# Fitting an antibody to a YCII-related domain

The target is a bacterial YCII-related domain-containing protein, and the binder is an antibody Fv, a pair of heavy and light variable domains. All structures and binding effects here are computed rather than measured, so they may be mistaken.

Target sequence: MFILLLTYTAELAEIEPLMPAHMAWVEAHYHDGTFLISGRLVPRTGGVILARAASRDAVETLVAADPFTEAGVARYDVLEFMPSRTATGFENLLN

Starting design: VH: QVQLVQSGAEVKKPGASVKVSCKAFGYTFTDYSIHWVRQAPGQGLEWVGWIYPENGETNYAQKFQGRVTMTRDTSISTAYMELSRLRSDDTAVYYCAREDEYKEAIDIWGQGTMVTVSS VL: DIQMTQSPSSVSASVGDRVTIACRASESIYEYLNWYQQRPGKAPQLLIYAASNLQSGVPSRFSGSGSGTDFTLTINSLQPEDFATYYCQQAFSWTHTFGGGTKLEIK

Residues are numbered sequentially along each chain, not by an antibody numbering scheme.

The light chain covers a helical stretch of the target. In CDR-L3, light W94 nestles among target Y8, L12, I15, E16, M19 and R44, while light F92 lies against target M19 and M23. Light Y30, in CDR-L1, meets target M23 and E27.

The heavy chain mostly faces a target strand and loop. In CDR-H3, heavy E104 forms a salt bridge with target R40, and heavy E101 and Y102 rest on target V42. From CDR-H2, heavy W50 reaches target L12 and heavy Y52 reaches target P43.

Each trial makes one change to the baseline, meaning the best design so far.

## 1. Light W94→L

After light W94→L, the predicted affinity is far lower. The tryptophan spreads its rings between target Y8, L12, I15, M19 and their neighbours, whereas the leucine variant cannot be placed reliably on the target. Leucine is hydrophobic too, but probably too small for this space. The baseline stays.

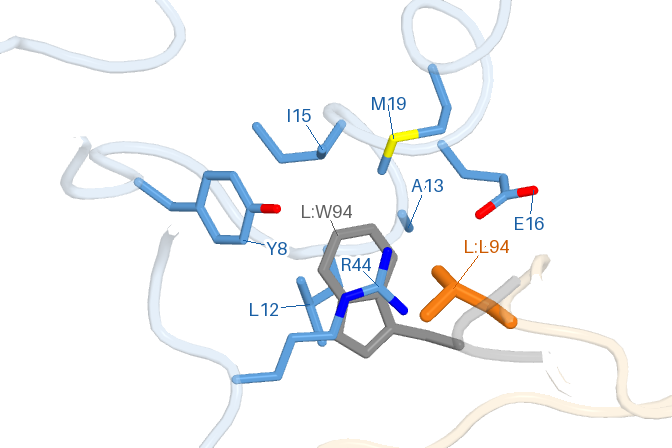
Light W94→L, with the old side chain in gray, the new one in orange and target residues, including Y8, L12, I15 and M19, in blue. Throughout, dashed lines are the polar contacts of just the one model drawn; some don't hold up in repeat predictions, and the text doesn't count them.

## 2. Light Y30→R

With light Y30→R in place, the antibody is expected to bind much worse. Tyrosine lies against target M23 and E27, and with arginine no dependable binding arrangement emerges. Arginine could in principle pair with the glutamate, but the flat ring appears to be worth more, so tyrosine is kept.

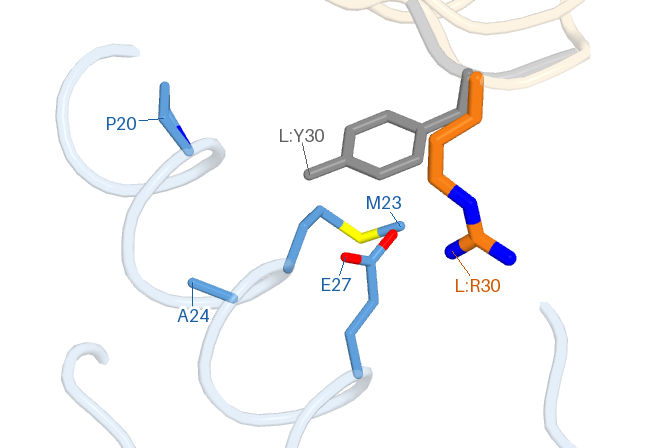
Light Y30→R, laid onto the baseline's pose beside target P20, M23, A24 and E27.

## 3. Light W94→M

With light W94→M, the modelled hold on the target loosens sharply. The tryptophan's contacts around target L12, I15 and M19 give way to an uncertain fit. A flexible hydrophobic chain seems a poor substitute for a broad, rigid ring system, and the change is dropped.

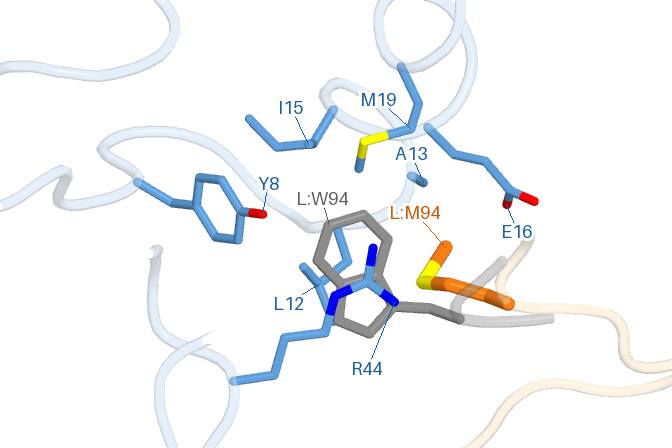
Light W94→M among target Y8, L12, I15, E16, M19 and R44.

## 4. Light S93→L

The light S93→L variant is predicted to perform far better than the baseline. This CDR-L3 serine hydrogen-bonds to target E16, while leucine instead settles against target E16 and M19. Nearby light T95 also gains hydrogen bonds to target E16 through its backbone and side chain.

The likely benefit is that more nonpolar surface is buried while the glutamate still has polar partners. Light L93 joins the baseline.

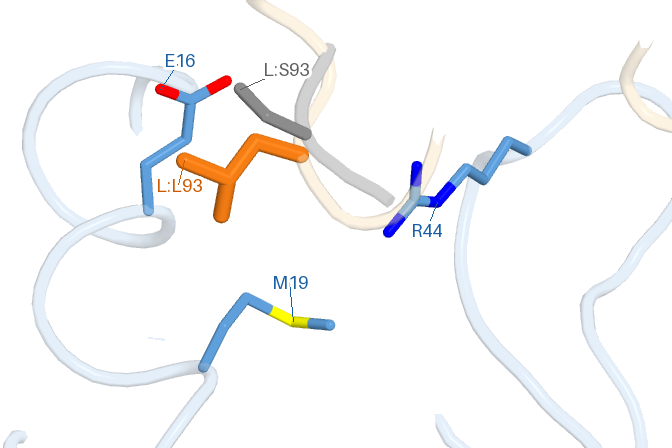
Light S93→L beside target E16, M19 and R44.

## 5. Light W94→D

I'd call light W94→D a big loser for predicted binding. The tryptophan's broad contact is gone, and the variant finds no convincing position on the target. A small, charged aspartate is presumably costly to bury beside target L12, I15 and M19, even with target R44 nearby. Tryptophan stays.

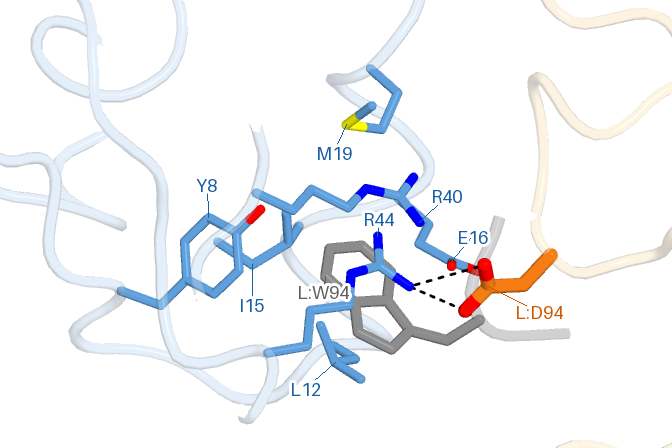
Light W94→D with target Y8, L12, I15, M19, R40 and R44.

## 6. Light Y30→Q

Computed binding strength for light Y30→Q seems far lower than for the baseline. Where tyrosine rests against target M23 and E27, glutamine only grazes them. Together with the arginine result, this suggests that the helix surface suits a ring better than a flexible polar chain. The baseline is unchanged.

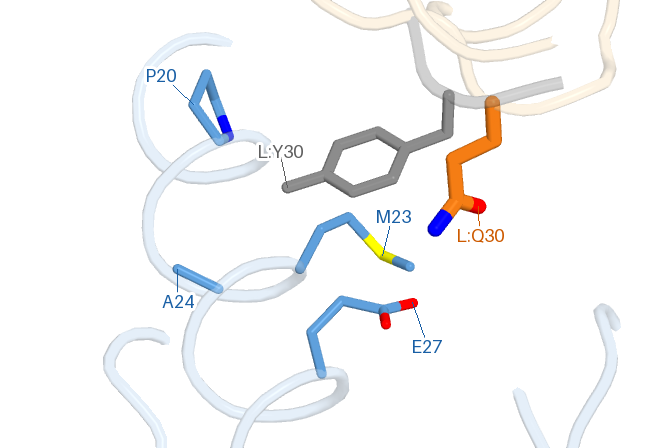
Light Y30→Q beside target P20, M23, A24 and E27.

## 7. Light L93→I

After light L93→I, the predicted affinity is lower. Both side chains meet target E16 and M19, so the contacts alone do not explain the loss. Isoleucine branches closer to the backbone and may sit less comfortably in the loop. Leucine is retained.

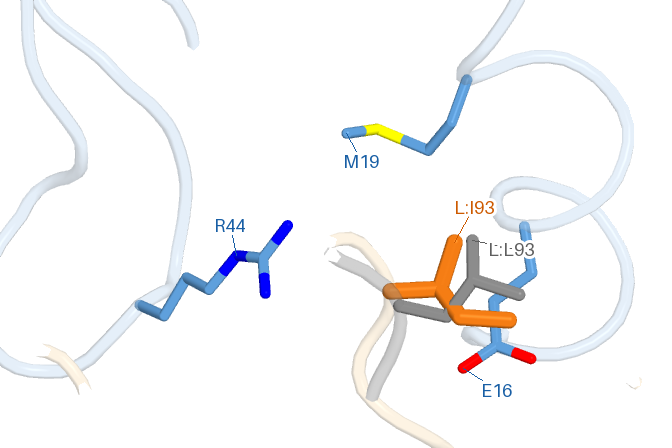
Light L93→I next to target E16, M19 and R44.

## 8. Light T95→S

With light T95→S in place, the antibody is expected to bind about as well as before. Serine keeps this CDR-L3 position's backbone and side-chain hydrogen bonds to target E16, and light W94 gains one to the backbone of target R44. Threonine's extra methyl group appears to matter little. With no clear gain, the baseline keeps threonine.

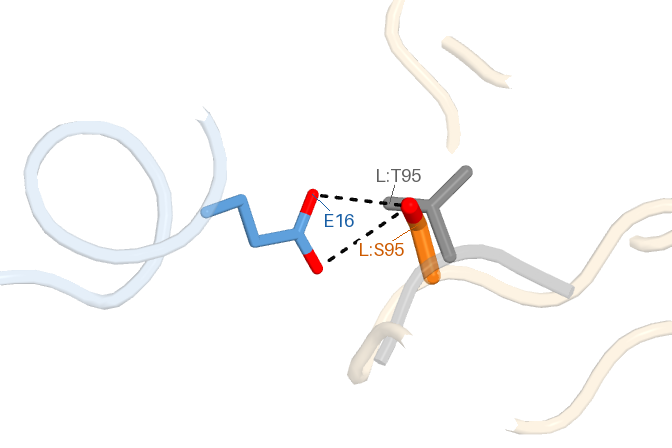
Light T95→S beside target E16.

## 9. Light A91→W

With light A91→W, the predicted grip on the target becomes much looser. The alanine, in CDR-L3, hydrogen-bonds to target R40 through its backbone, while the tryptophan variant has no trustworthy placement. Such a close approach probably leaves little room for a bulky side chain. Alanine stays.

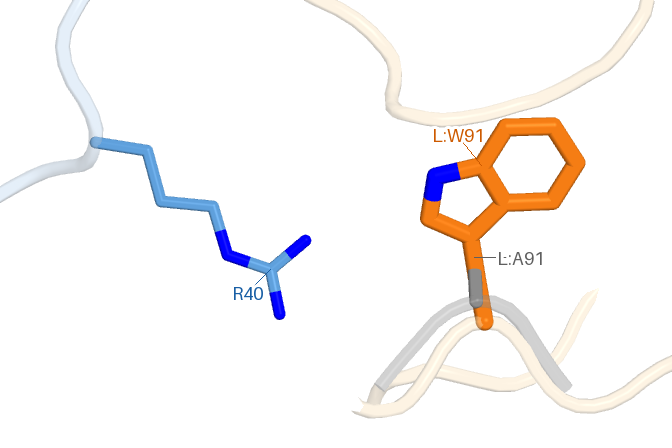
Light A91→W, overlaid on the baseline's pose next to target R40.

## 10. Heavy E101→D

The heavy E101→D variant is predicted to perform worse than the baseline. The shorter acid trades contact with target V42 for a salt bridge with target R44.

Other contacts shift too. Heavy E57 gains a hydrogen bond to the backbone of target L12, but also presses against the like-charged target E11. Light Y32 loses contact with target R40, light F92 loses its backbone hydrogen bond to target R44, and light W94 no longer leans on target E16. These costs plausibly outweigh the new bonds, and glutamate is kept.

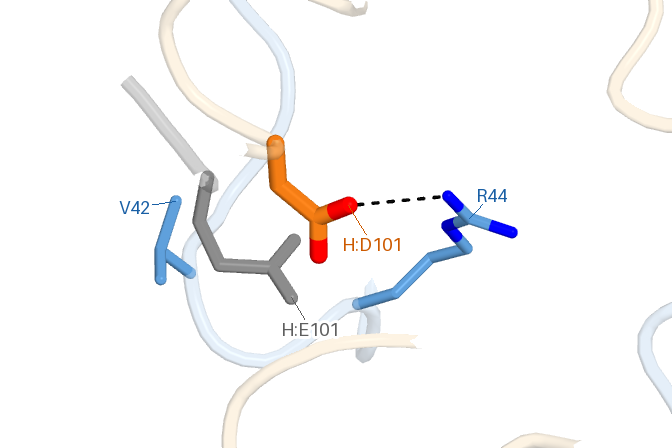
Heavy E101→D near target V42 and R44.

## 11. Heavy Y102→R

I'd call heavy Y102→R a winner for predicted binding. Arginine rests on target V42 just as tyrosine does, so the contacts offer no clear reason. One possibility is that a positive charge helps balance the acidic residues around it in CDR-H3. Heavy R102 is carried forward.

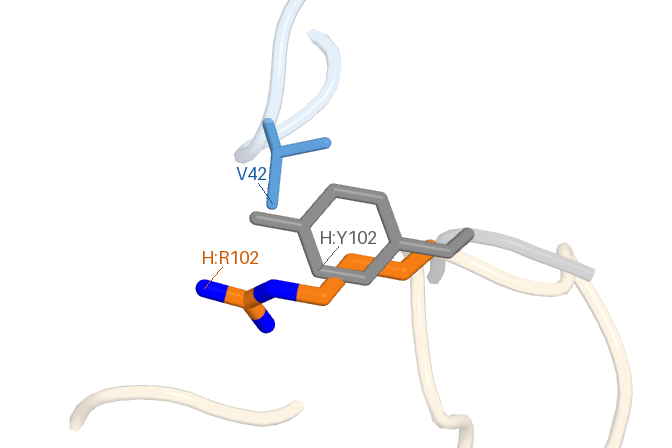
Heavy Y102→R beside target V42.

## 12. Heavy E104→D

Modelled binding strength for heavy E104→D seems higher than for the baseline. Aspartate preserves both the close contact and the salt bridge with target R40, and heavy E101 gains a hydrogen bond to the backbone of target R44. The shorter side chain may let CDR-H3 settle more snugly against the target loop. Heavy D104 enters the baseline.

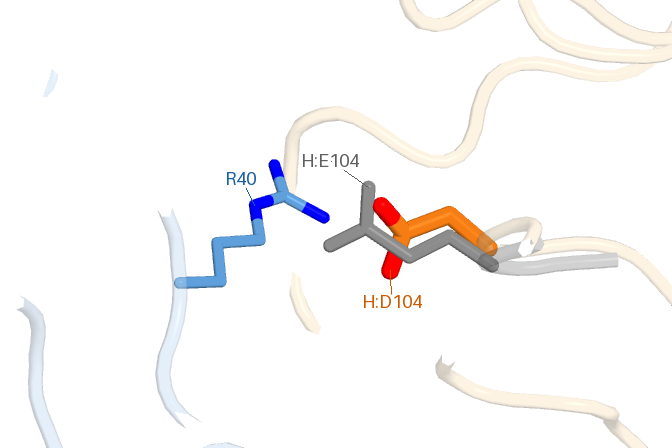
Heavy E104→D beside target R40.

## 13. Heavy E101→K

After heavy E101→K, the computed affinity is far lower. In the current baseline, the glutamate touches target P43 and hydrogen-bonds to the backbone of target R44. Lysine does neither and merely brushes target V42, while heavy Y52 also loses contact with target P43.

Lysine's charged tip cannot accept a hydrogen bond and may be repelled by target R44. The change is discarded.

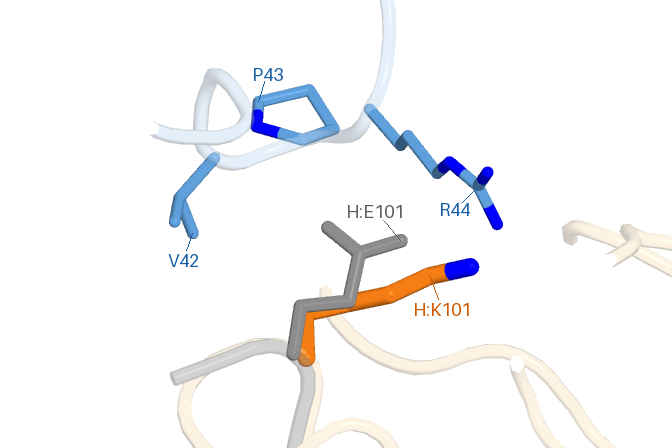
Heavy E101→K near target V42, P43 and R44.

## 14. Heavy E101→Q

With heavy E101→Q in place, predicted binding is about the same. Glutamine keeps the contact with target P43 and the hydrogen bond to the backbone of target R44. Read alongside aspartate and lysine, this suggests that reach and a hydrogen-bond acceptor matter more here than negative charge. Glutamate remains in the baseline.

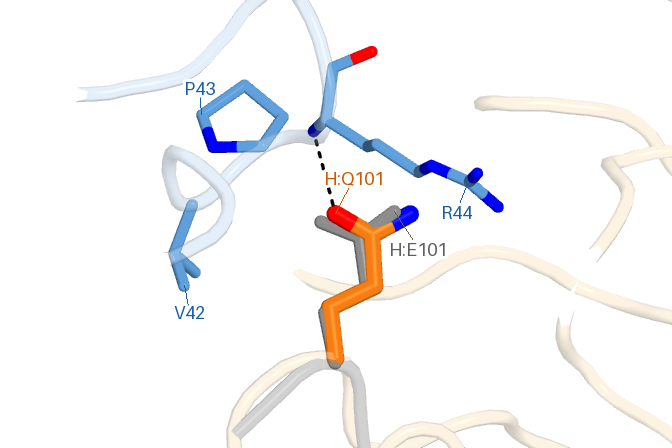
Heavy E101→Q with target V42, P43 and R44.

## 15. Light W94→Y

With light W94→Y, the modelled hold loosens. Tyrosine hydrogen-bonds to target Y8, touches target L12, M19, R40 and R44, and keeps the backbone bond to target E16. However, its side chain no longer lies against target I15 or E16.

Elsewhere, heavy Y52 leaves target P43 and light F92 loses its backbone bond to target R44. Heavy E57 bonds to the backbone of target L12 but comes up against the like-charged target E11. A smaller aromatic ring seems to replace tryptophan only in part, so the baseline stands.

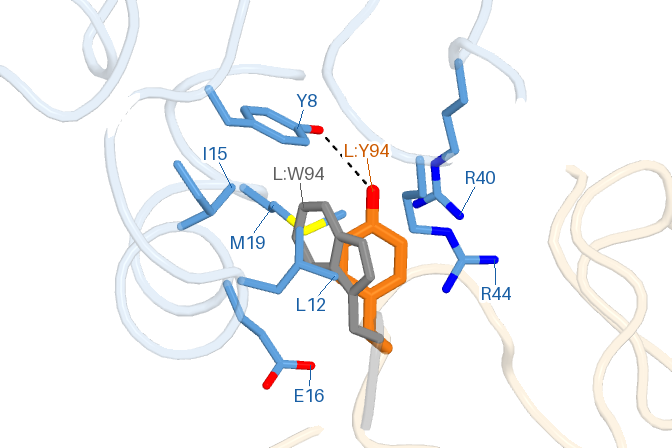
Light W94→Y among target Y8, L12, I15, E16, M19, R40 and R44.

## 16. Light F92→D

The light F92→D variant is predicted to perform far worse than the baseline. Aspartate keeps the backbone hydrogen bonds to target R40 and R44 and adds a salt bridge with target R40. But the ring's contacts with target M19 and M23 disappear, and light Y30 loses touch with target E27. Covering the methionines appears more valuable than another charge pair, and phenylalanine stays.

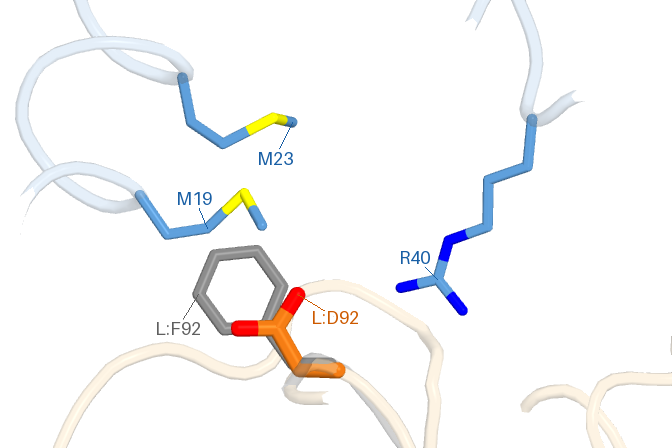
Light F92→D beside target M19, M23 and R40.

## 17. Heavy R102→L

I'd call heavy R102→L a loser for predicted binding. Arginine rests against target V42, which leucine hardly reaches, and heavy E101 loses its contact with target P43. Since the longer tyrosine also meets the valine, reach may count for more here than hydrophobicity alone. Arginine is retained.

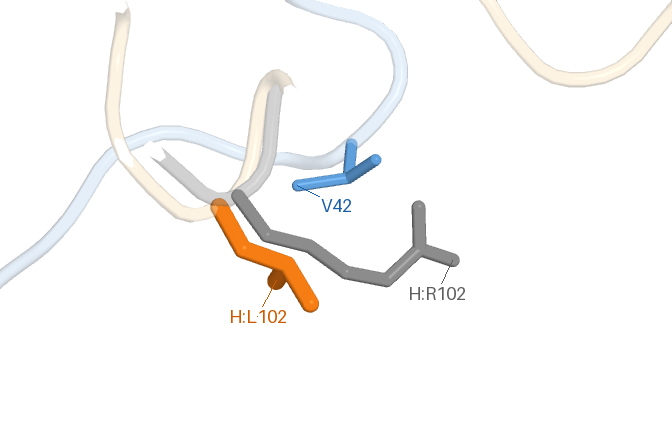
Heavy R102→L near target V42.

## 18. Heavy Y52→F

Computed binding strength for heavy Y52→F seems about level with the baseline. Either ring sits against target P43, a common pairing of an aromatic side chain with proline. The hydroxyl looks dispensable, but removing it brings no clear benefit, so tyrosine stays.

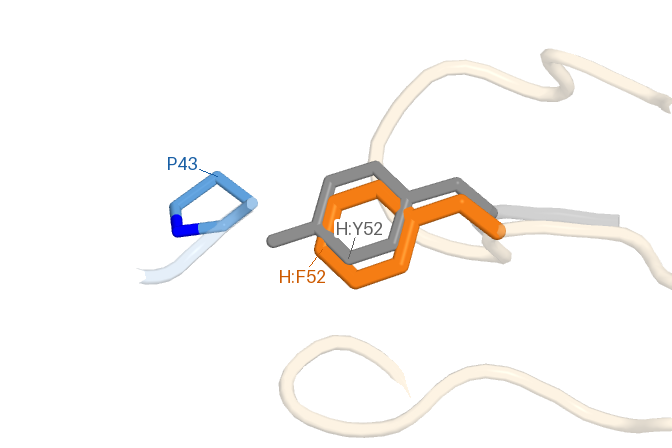
Heavy Y52→F beside target P43.

## The best design

The top-ranked design combines light S93→L, heavy Y102→R and heavy E104→D. It is predicted to bind far better than the start, and its interface is modelled with confidence.

Final design: VH: QVQLVQSGAEVKKPGASVKVSCKAFGYTFTDYSIHWVRQAPGQGLEWVGWIYPENGETNYAQKFQGRVTMTRDTSISTAYMELSRLRSDDTAVYYCAREDERKDAIDIWGQGTMVTVSS VL: DIQMTQSPSSVSASVGDRVTIACRASESIYEYLNWYQQRPGKAPQLLIYAASNLQSGVPSRFSGSGSGTDFTLTINSLQPEDFATYYCQQAFLWTHTFGGGTKLEIK

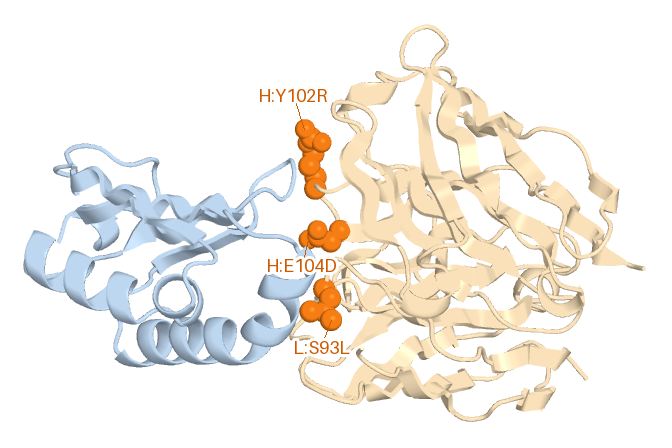
The whole final complex, with the target in pale blue, the binder in pale orange and the changed side chains (light L93, heavy R102 and heavy D104) as orange spheres.

## What this target wants

Over the target's helical surface, the predictions favor aromatic and hydrophobic side chains. That means tryptophan at light 94 among target Y8, L12, I15 and M19, phenylalanine at light 92 across target M19 and M23, and tyrosine at light 30 against target M23 and E27. Leucine suits light 93, with threonine or serine at light 95 to hydrogen-bond to target E16.

Along the target's strand and loop, they favor side chains of well-matched length. Heavy 104 does best with aspartate opposite target R40, and heavy 102 with arginine against target V42. Glutamate or glutamine at heavy 101 reaches the backbone of target R44, and tyrosine or phenylalanine at heavy 52 covers target P43.

The predictions argue against shrinking or removing the rings at light 30, 92 and 94, putting a bulky residue at light 91, shortening heavy 101 or 102, or placing lysine at heavy 101. They also disfavor a new salt bridge that comes at the cost of existing close contacts.